Client: My target is an ester cyclase from unclassified Anaerolineae, with this sequence: MSVREIAESFTKAMNSGDWEKVESFLSEDFKFMGPVPEPMSGKQWVRLSKSMLRAFPDIQYHFRIDSIEGDVVRTTTRLTGTHTGGLDLTAMGLGVIPATGISFSNPEEEGEAVVKGDKVVSLHVKSVEGSGLMGILQKIGVEVPVK

The starting design is a 72-residue minibinder: MILEKIKAPPDLDLEVVEKESDNIFEGKAIFKDTSDDPVEVSATRFIEDDGTTYLLVFNKKTGKFRIFLVEN

The two are predicted to dock like this:
């Protein structure tokens, strides 16, 4: 499959919340980099993403391809959702945040995926103020200090 | 043994006792706006692309989360 065909299928799986299909595209040494404490393996990233889906069953990624240059796919993501389930952060050594009923809408996040062969080998999401997990936590009522 | 000391003024002093990794650790924290008594915490350090560093702290006694901006 071409880089574009892989990227389009990966994007579709992300936007539909089909984390089994998303995982099928990840290389064994896949790394997720972004608004997380440390780079995550594919298994860790899928586990966190499933926890997010349980916490925010209506979660939307609004994931789109902006450009493709060689093996590099530039992307945009904007997370939205409503906190109706427990948000399980135990994979990061933390606890569970009970549902708050609060809806969030994060700003857009730019990203870069690298495709090698038929696999996505990395995804790096660049954080901006108010985005990512930290942005979600702030919006659902976890107090976050002003810079 | 104290592996690292982290300050998030005005409210948090944290002494790291055990690390699972560079940015995921456990220790004792004093939440100065609540009490002078140390409590056991789990904590996760988030470093944003612009270098801004947040500390997500889980209070093991109360089960509550707080986020702090780490002093540079």
């Amino acid at each position: 499959m071409s880089v574009r065909e892989i990227a389009e299928s990966f994007t579709k799986a992300m936007n539909s919340g089909d984390w089994e299909k998303v995982e099928s595209f990840l290389s064994e040494d896949f790394k997720f980099m972004g608004p997380v404490p440390e780079p995550m393996s594919g298994k860790q990233w899928v586990r966190l993403s499933k926890s997010m889906l349980r916490a925010f069953p209506d979660i939307q990624y609004h994931f789109r391809i902006d450009s493709i240059e060689g093996d590099v796919v530039r992307t945009t993501t904007r997370l939205t959702g409503t906190h109706t389930g427990g948000l399980d952060l135990t994979a990061m050594g933390l606890g569970v945040i009970p549902a708050t009923g609060i809806s969030f809408s994060n700003p857009e996040e730019e990203g870069e995926a690298v495709v090698k062969g038929d696999k996505v080998v990395s995804l790096h999401v660049k954080s901006v103020e108010g985005s990512g997990l930290m942005g979600i936590l702030q919006k659902i009522g976890v107090e976050v200090p002003v810079k | 043994m104290i592996l690292e000391k982290i300050k998030a003024p005005p409210d948090l002093d944290l002494e790291v006792v055990e690390k699972e990794s560079d940015n995921i650790f456990e220790g004792k924290a004093i939440f100065k706006d609540t009490s002078d008594d140390p409590v056991e915490v789990s904590a996760t350090r988030f470093i944003e692309d612009d270098g801004t560093t947040y500390l997500l702290v889980f209070n093991k006694k109360t089960g509550k989360f707080r986020i702090f901006l780490v002093e540079n």

Where do they meet?

Consultant: The binder's strands cover a largely hydrophobic patch, formed by the target's loops around P37 and L94, its helix carrying M134 and L137, and its tail from V142 to K147. Every structure and outcome here is a prediction, with no binding measurement behind it. Each variant is compared with the reference, the best design so far.

Client: What do D50M and Y54W do in the binder?

Consultant: D50 forms a salt bridge with target K147, and Y54 rests on target M134. The variant ranks about the same. M50 has no steady contact, while W54 adds target P145, so new packing may offset lost charge pairing.

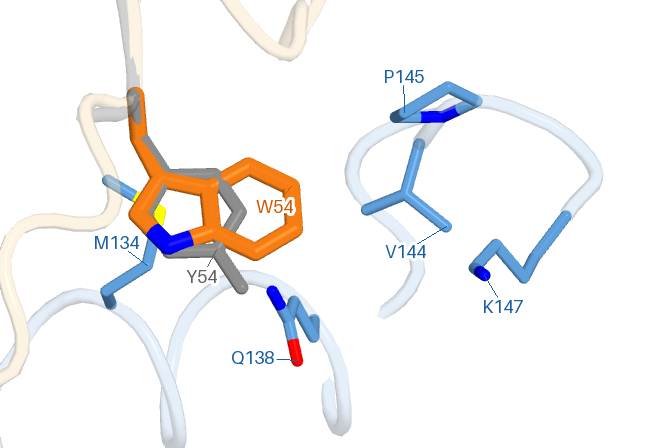
Y54W near target M134 and P145, with the old side chain gray, the new one orange and target residues blue. These views use one predicted model apiece and draw its polar contacts as dashes; some don't hold up in repeat predictions, and the text doesn't count them.

Client: And F58M?

Consultant: F58 lies against target G95. Predicted affinity is essentially unchanged. M58 touches target L94 and G95, suggesting that a ring is optional here.

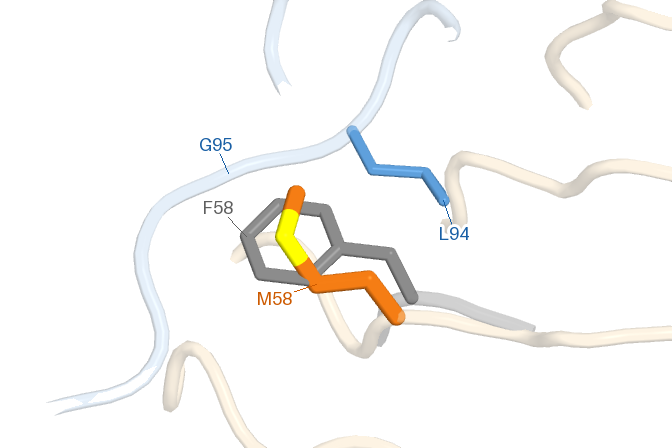
F58M beside target L94 and G95.

Client: What about D22E with F46N?

Consultant: D22's backbone hydrogen-bonds to target E38, and F46 nestles among target P35, V36, P37, M92, L133 and M134. The pair comes out level. E22 only grazes target E38 and N46 keeps just target M134, so the contacts leave this tolerance unexplained.

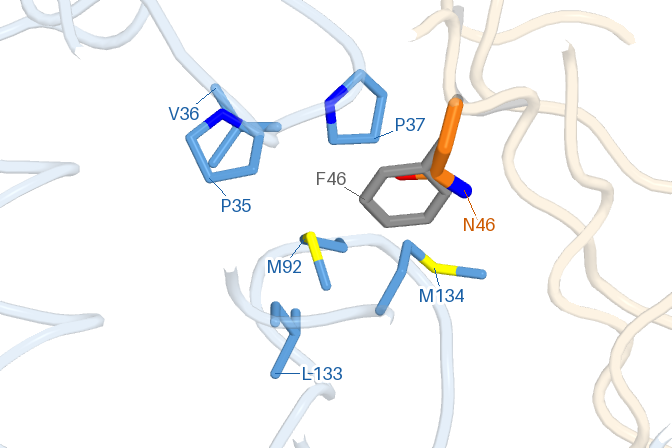
F46N among target P35, V36, P37, M92, L133 and M134.

Client: How does F68Y fare?

Consultant: F68, on strand 6, only brushes target P145. The variant ranks far better and becomes the reference. Y68 settles against that proline, as does binder P10, while binder R66 meets target E143 and binder E48 hydrogen-bonds to target S127. Salt bridges to target K147 disappear. Aromatic rings suit proline, and the target's tail probably sits more snugly.

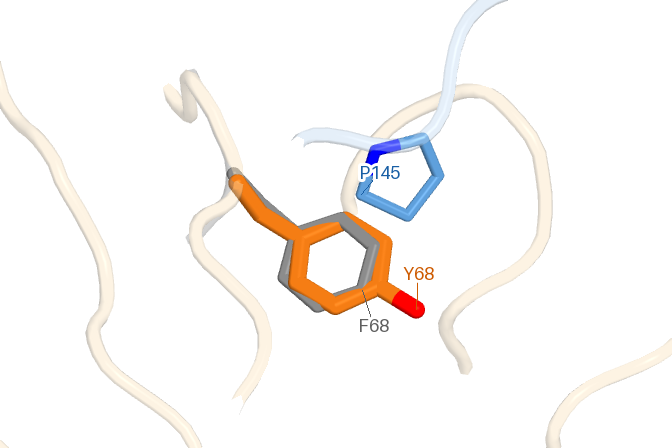
F68Y beside target P145.

Client: What happens with R45Y and D49F?

Consultant: R45 grazes target P37, and D49, in a loop, hydrogen-bonds with target S127. Together the changes are expected to reduce affinity greatly. Y45 stays peripheral, and F49 leans on target K126 without those bonds. Losing a polar anchor may matter, though neither change is isolated.

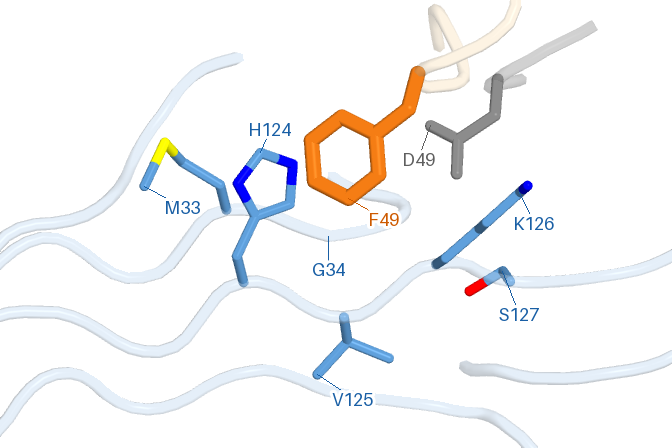
D49F near target H124, K126 and S127.

Client: And P10L?

Consultant: P10, in a loop, touches target P145, V146 and K147. This variant comes out behind in the prediction. L10 keeps only target K147, and the loop may also miss proline's rigidity.

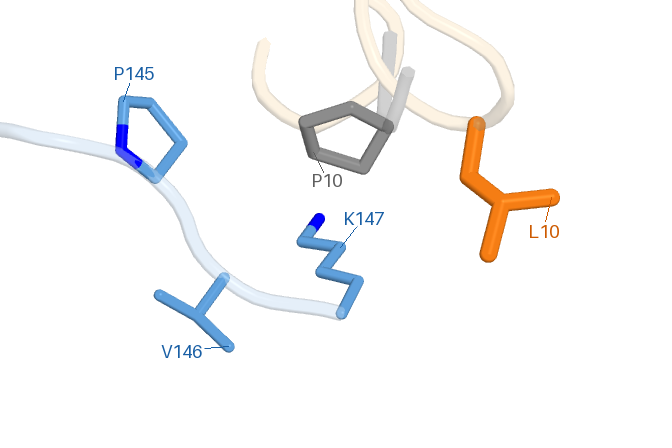
P10L beside target P145, V146 and K147.

Client: Suppose I24K accompanies Y54W?

Consultant: I24 sits against target P37 and M92, and Y54 against target M134. The ranking hardly moves. W54 keeps its partner, while K24 swaps packing for a salt bridge to target E38, apparently an even trade.

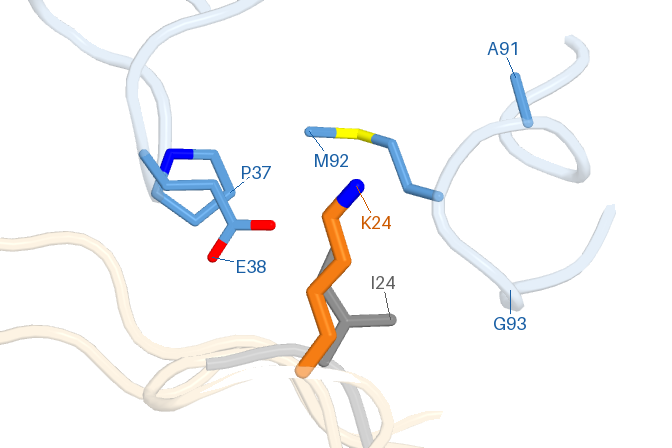
I24K near target P37, E38 and M92.

Client: What does A43E do?

Consultant: A43, on strand 4, scarcely reaches target L94. The variant is far inferior by the score. It has no reliable placement on the target, so contacts cannot say why; a larger, charged side chain may disturb the binder's sheet.

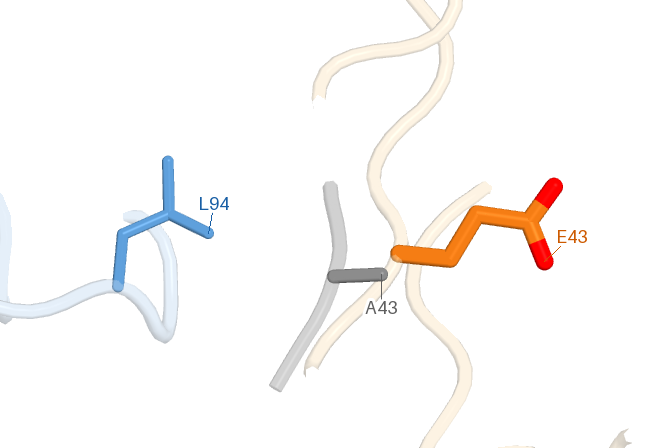
A43E near target L94.

Client: How about L56Y with F58S?

Consultant: On strand 5, L56 contacts target L94 and L137, and F58 covers target L94 and G95. The pair is predicted to bind far more weakly, with no trustworthy arrangement of the complex. Tyrosine may crowd the leucines while serine removes hydrophobic cover.

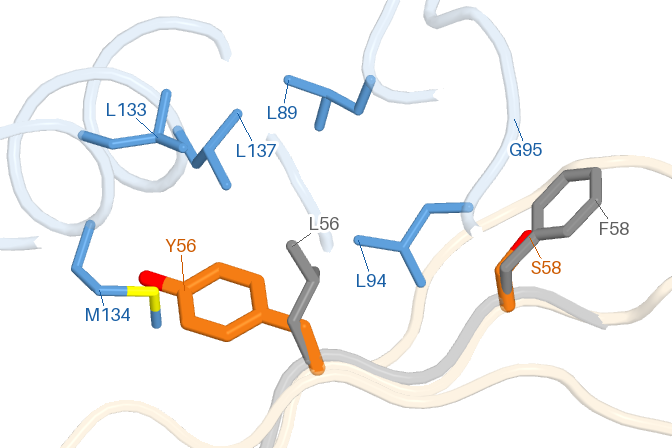
L56Y and F58S overlaid on the reference pose, near target L94, G95 and L137.

Client: And T44A with L69K?

Consultant: T44 touches target P37 and hydrogen-bonds to the backbone of target M92, while L69 has no steady partner. This variant comes out far ahead in the prediction, so both changes join F68Y in the reference. A44 only skims target P37 and L94, and K69 holds no lasting contact, which leaves the gain unexplained. Alanine might ease the fit, or lysine might suit an exposed position.

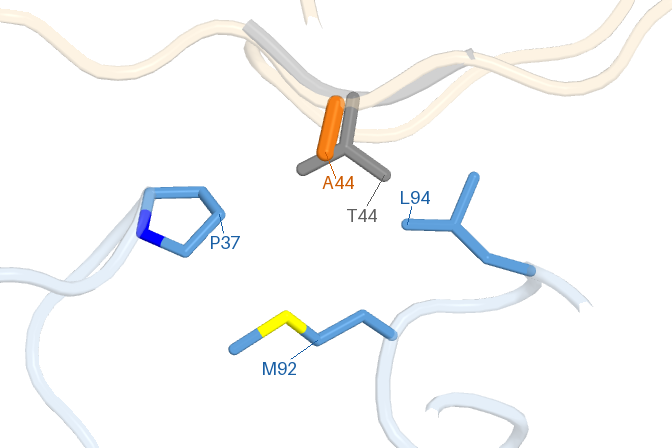
T44A near target P37, M92 and L94.

Client: What comes of F46V and R66F?

Consultant: F46 spans the target's P37 loop, M92, L133 and M134. R66 touches target P145 and forms a salt bridge with target E143. The variant ranks worse. V46 reaches only target P35, V36 and P37, and F66 meets target E143 without pairing charges. Since F46N is tolerated in an earlier pair, losing arginine may matter more.

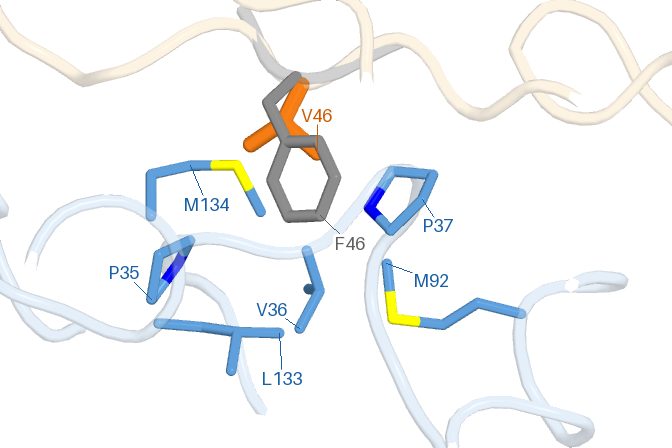
F46V among target P35, V36, P37, M92, L133 and M134.

Client: What about D11G with E20L?

Consultant: D11 has no stable target contact, and E20 grazes target G93. The prediction is a tie. G11 and L20 stay equally remote, probably too peripheral to matter.

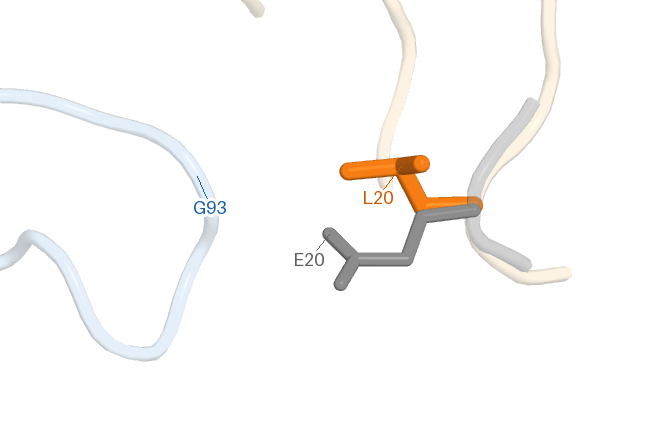
E20L near target G93.

Client: And L56E?

Consultant: L56 lies against target L94 and L137. The change is expected to reduce affinity sharply. No dependable pose emerges, plausibly because burying a charge among leucines is costly.

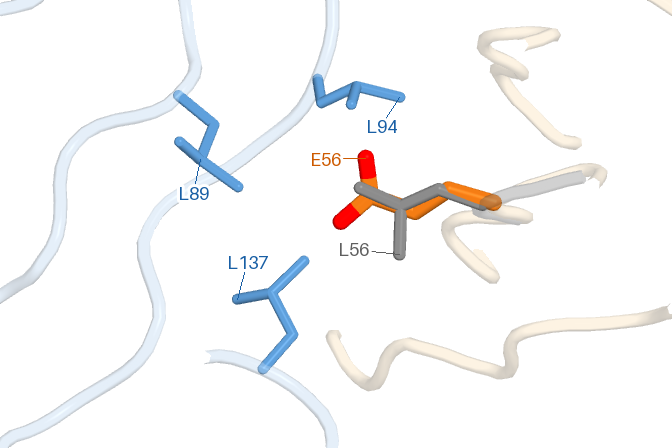
L56E overlaid on the reference pose, near target L89, L94 and L137.

Client: How does S42N compare?

Consultant: S42 hydrogen-bonds to the backbone of target G93. The variant ranks alongside the reference. N42 preserves the bond and adds packing against target G93 and L94, so either small polar residue seems adequate.

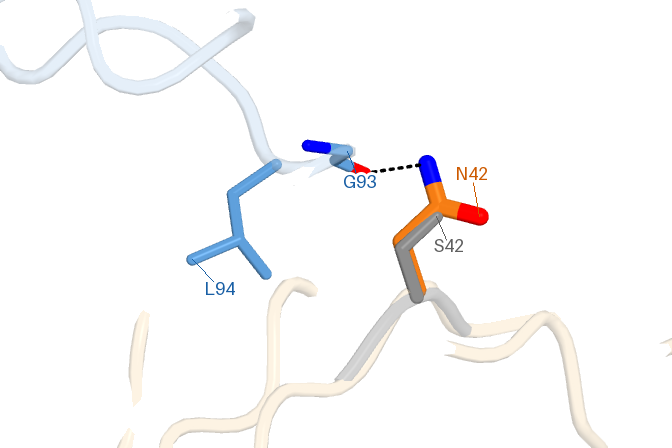
S42N beside target G93 and L94.

Client: What do R45A and Y68K do?

Consultant: R45 hardly reaches target P37, while Y68 rests on target P145. The pair ranks far worse. A45 remains marginal, K68 loses the proline, and binder P10, R66 and I67 shed contacts with the target's tail. The missing ring is a likely cause, but both variants replacing R45 fall behind, so that arginine may matter too.

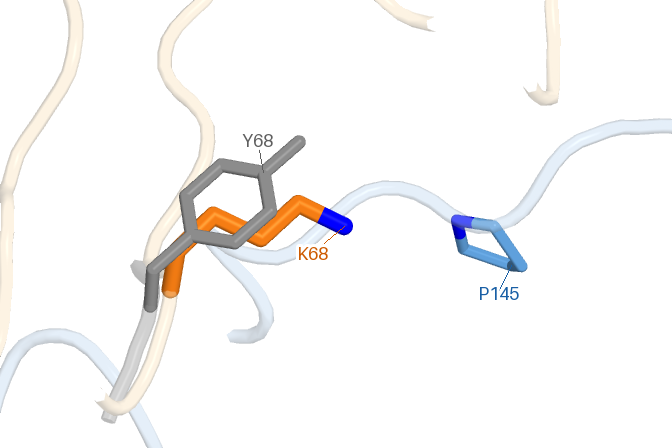
Y68K near target P145.

Client: And E48D?

Consultant: E48 hydrogen-bonds to target S127. Expected affinity stays about the same. The shorter D48 touches that serine without the bond, which therefore looks dispensable.

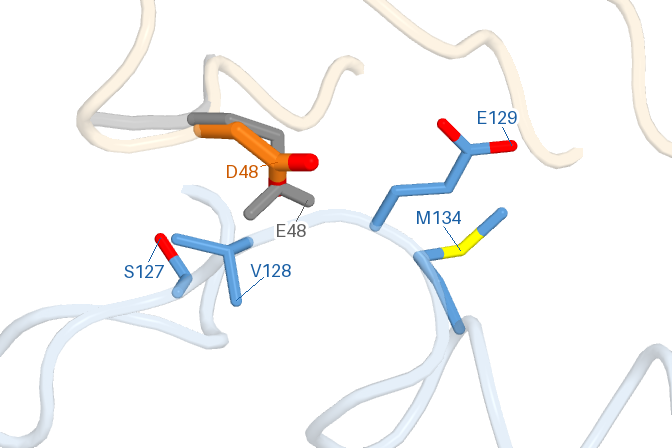
E48D near target S127 and M134.

Client: What about D33E with F58Q?

Consultant: D33 sits near the like charge of target E143, and F58 covers target L94 and G95. The variant is level by the score. E33 just brushes target P145, and Q58 hydrogen-bonds to the backbone of target G95, perhaps compensating for lost packing.

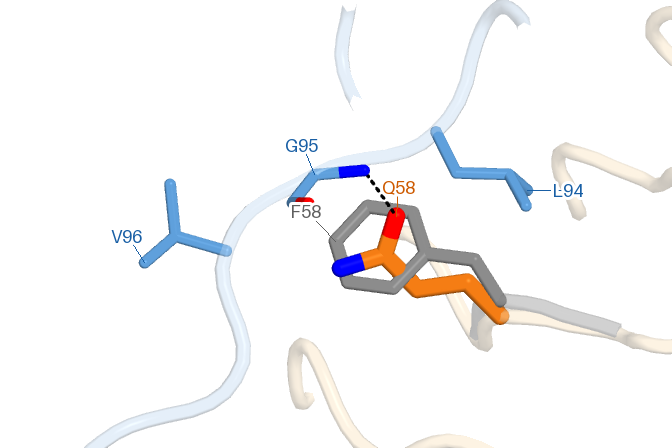
F58Q beside target L94, G95 and V96.

Client: And F58Y?

Consultant: Again F58 starts against target L94 and G95, and the ranking holds steady. Y58 keeps both contacts, its hydroxyl apparently adding little.

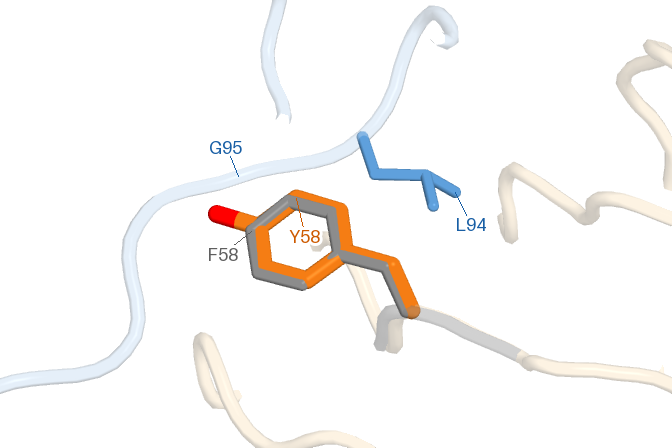
F58Y beside target L94 and G95.

Client: How do D49K and F65Y fare?

Consultant: D49 hydrogen-bonds with target H124 and S127 and touches target K126. F65 fits among target L89, L94, G95 and I97. The variant falls far behind in the prediction and has no credible docking position. Lysine may repel target K126, or the hydroxyl may suit the hydrophobic pocket poorly; the effects cannot be separated.

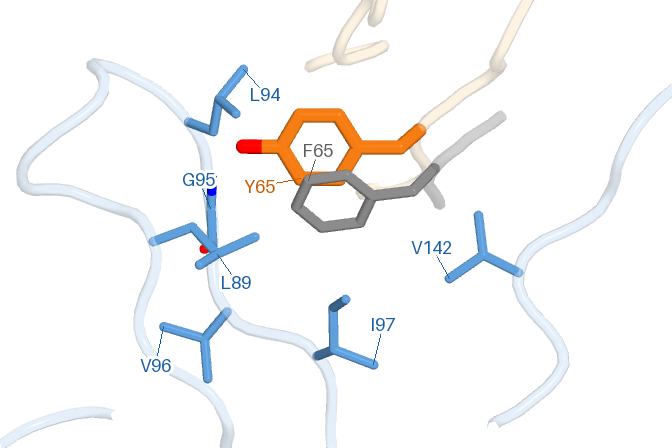
F65Y overlaid on the reference pose, near target L89, L94, G95 and I97.

Client: Which design is best overall?

Consultant: The one carrying T44A, F68Y and L69K, which ranks far better than the start and has a confidently predicted interface: MILEKIKAPPDLDLEVVEKESDNIFEGKAIFKDTSDDPVEVSAARFIEDDGTTYLLVFNKKTGKFRIYKVEN

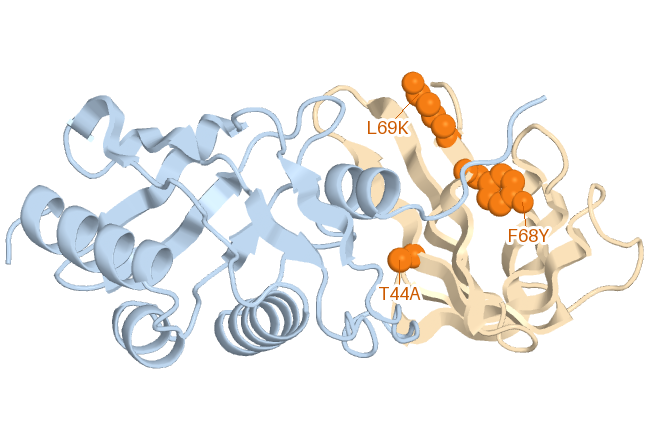
The final complex, with the target pale blue, the binder pale orange and side chains that differ from the start as orange spheres.

Client: So what does this target want from a binder?

Consultant: The predictions favor a hydrophobic center, with binder L56 against target L94 and L137, F65 beside target L89 and I97, and I67, never varied, linking the target's helix and tail. They favor tyrosine at binder position 68 against target P145, the clearest single gain, and proline at position 10. Binder A44 and K69 are favored as a pair.

At the rim, they favor keeping binder D49 by target H124 and S127, R66 by target E143, and R45, although this evidence, like that for F65, comes from paired changes. Binder position 58 accepts methionine, tyrosine or, in a pair, glutamine, while 42 and 48 tolerate similar polar residues. F46 touches a lot but may be replaceable.

The predictions argue against glutamate at binder positions 43 and 56, and against combining a bulkier residue at 56 with a small polar one at 58.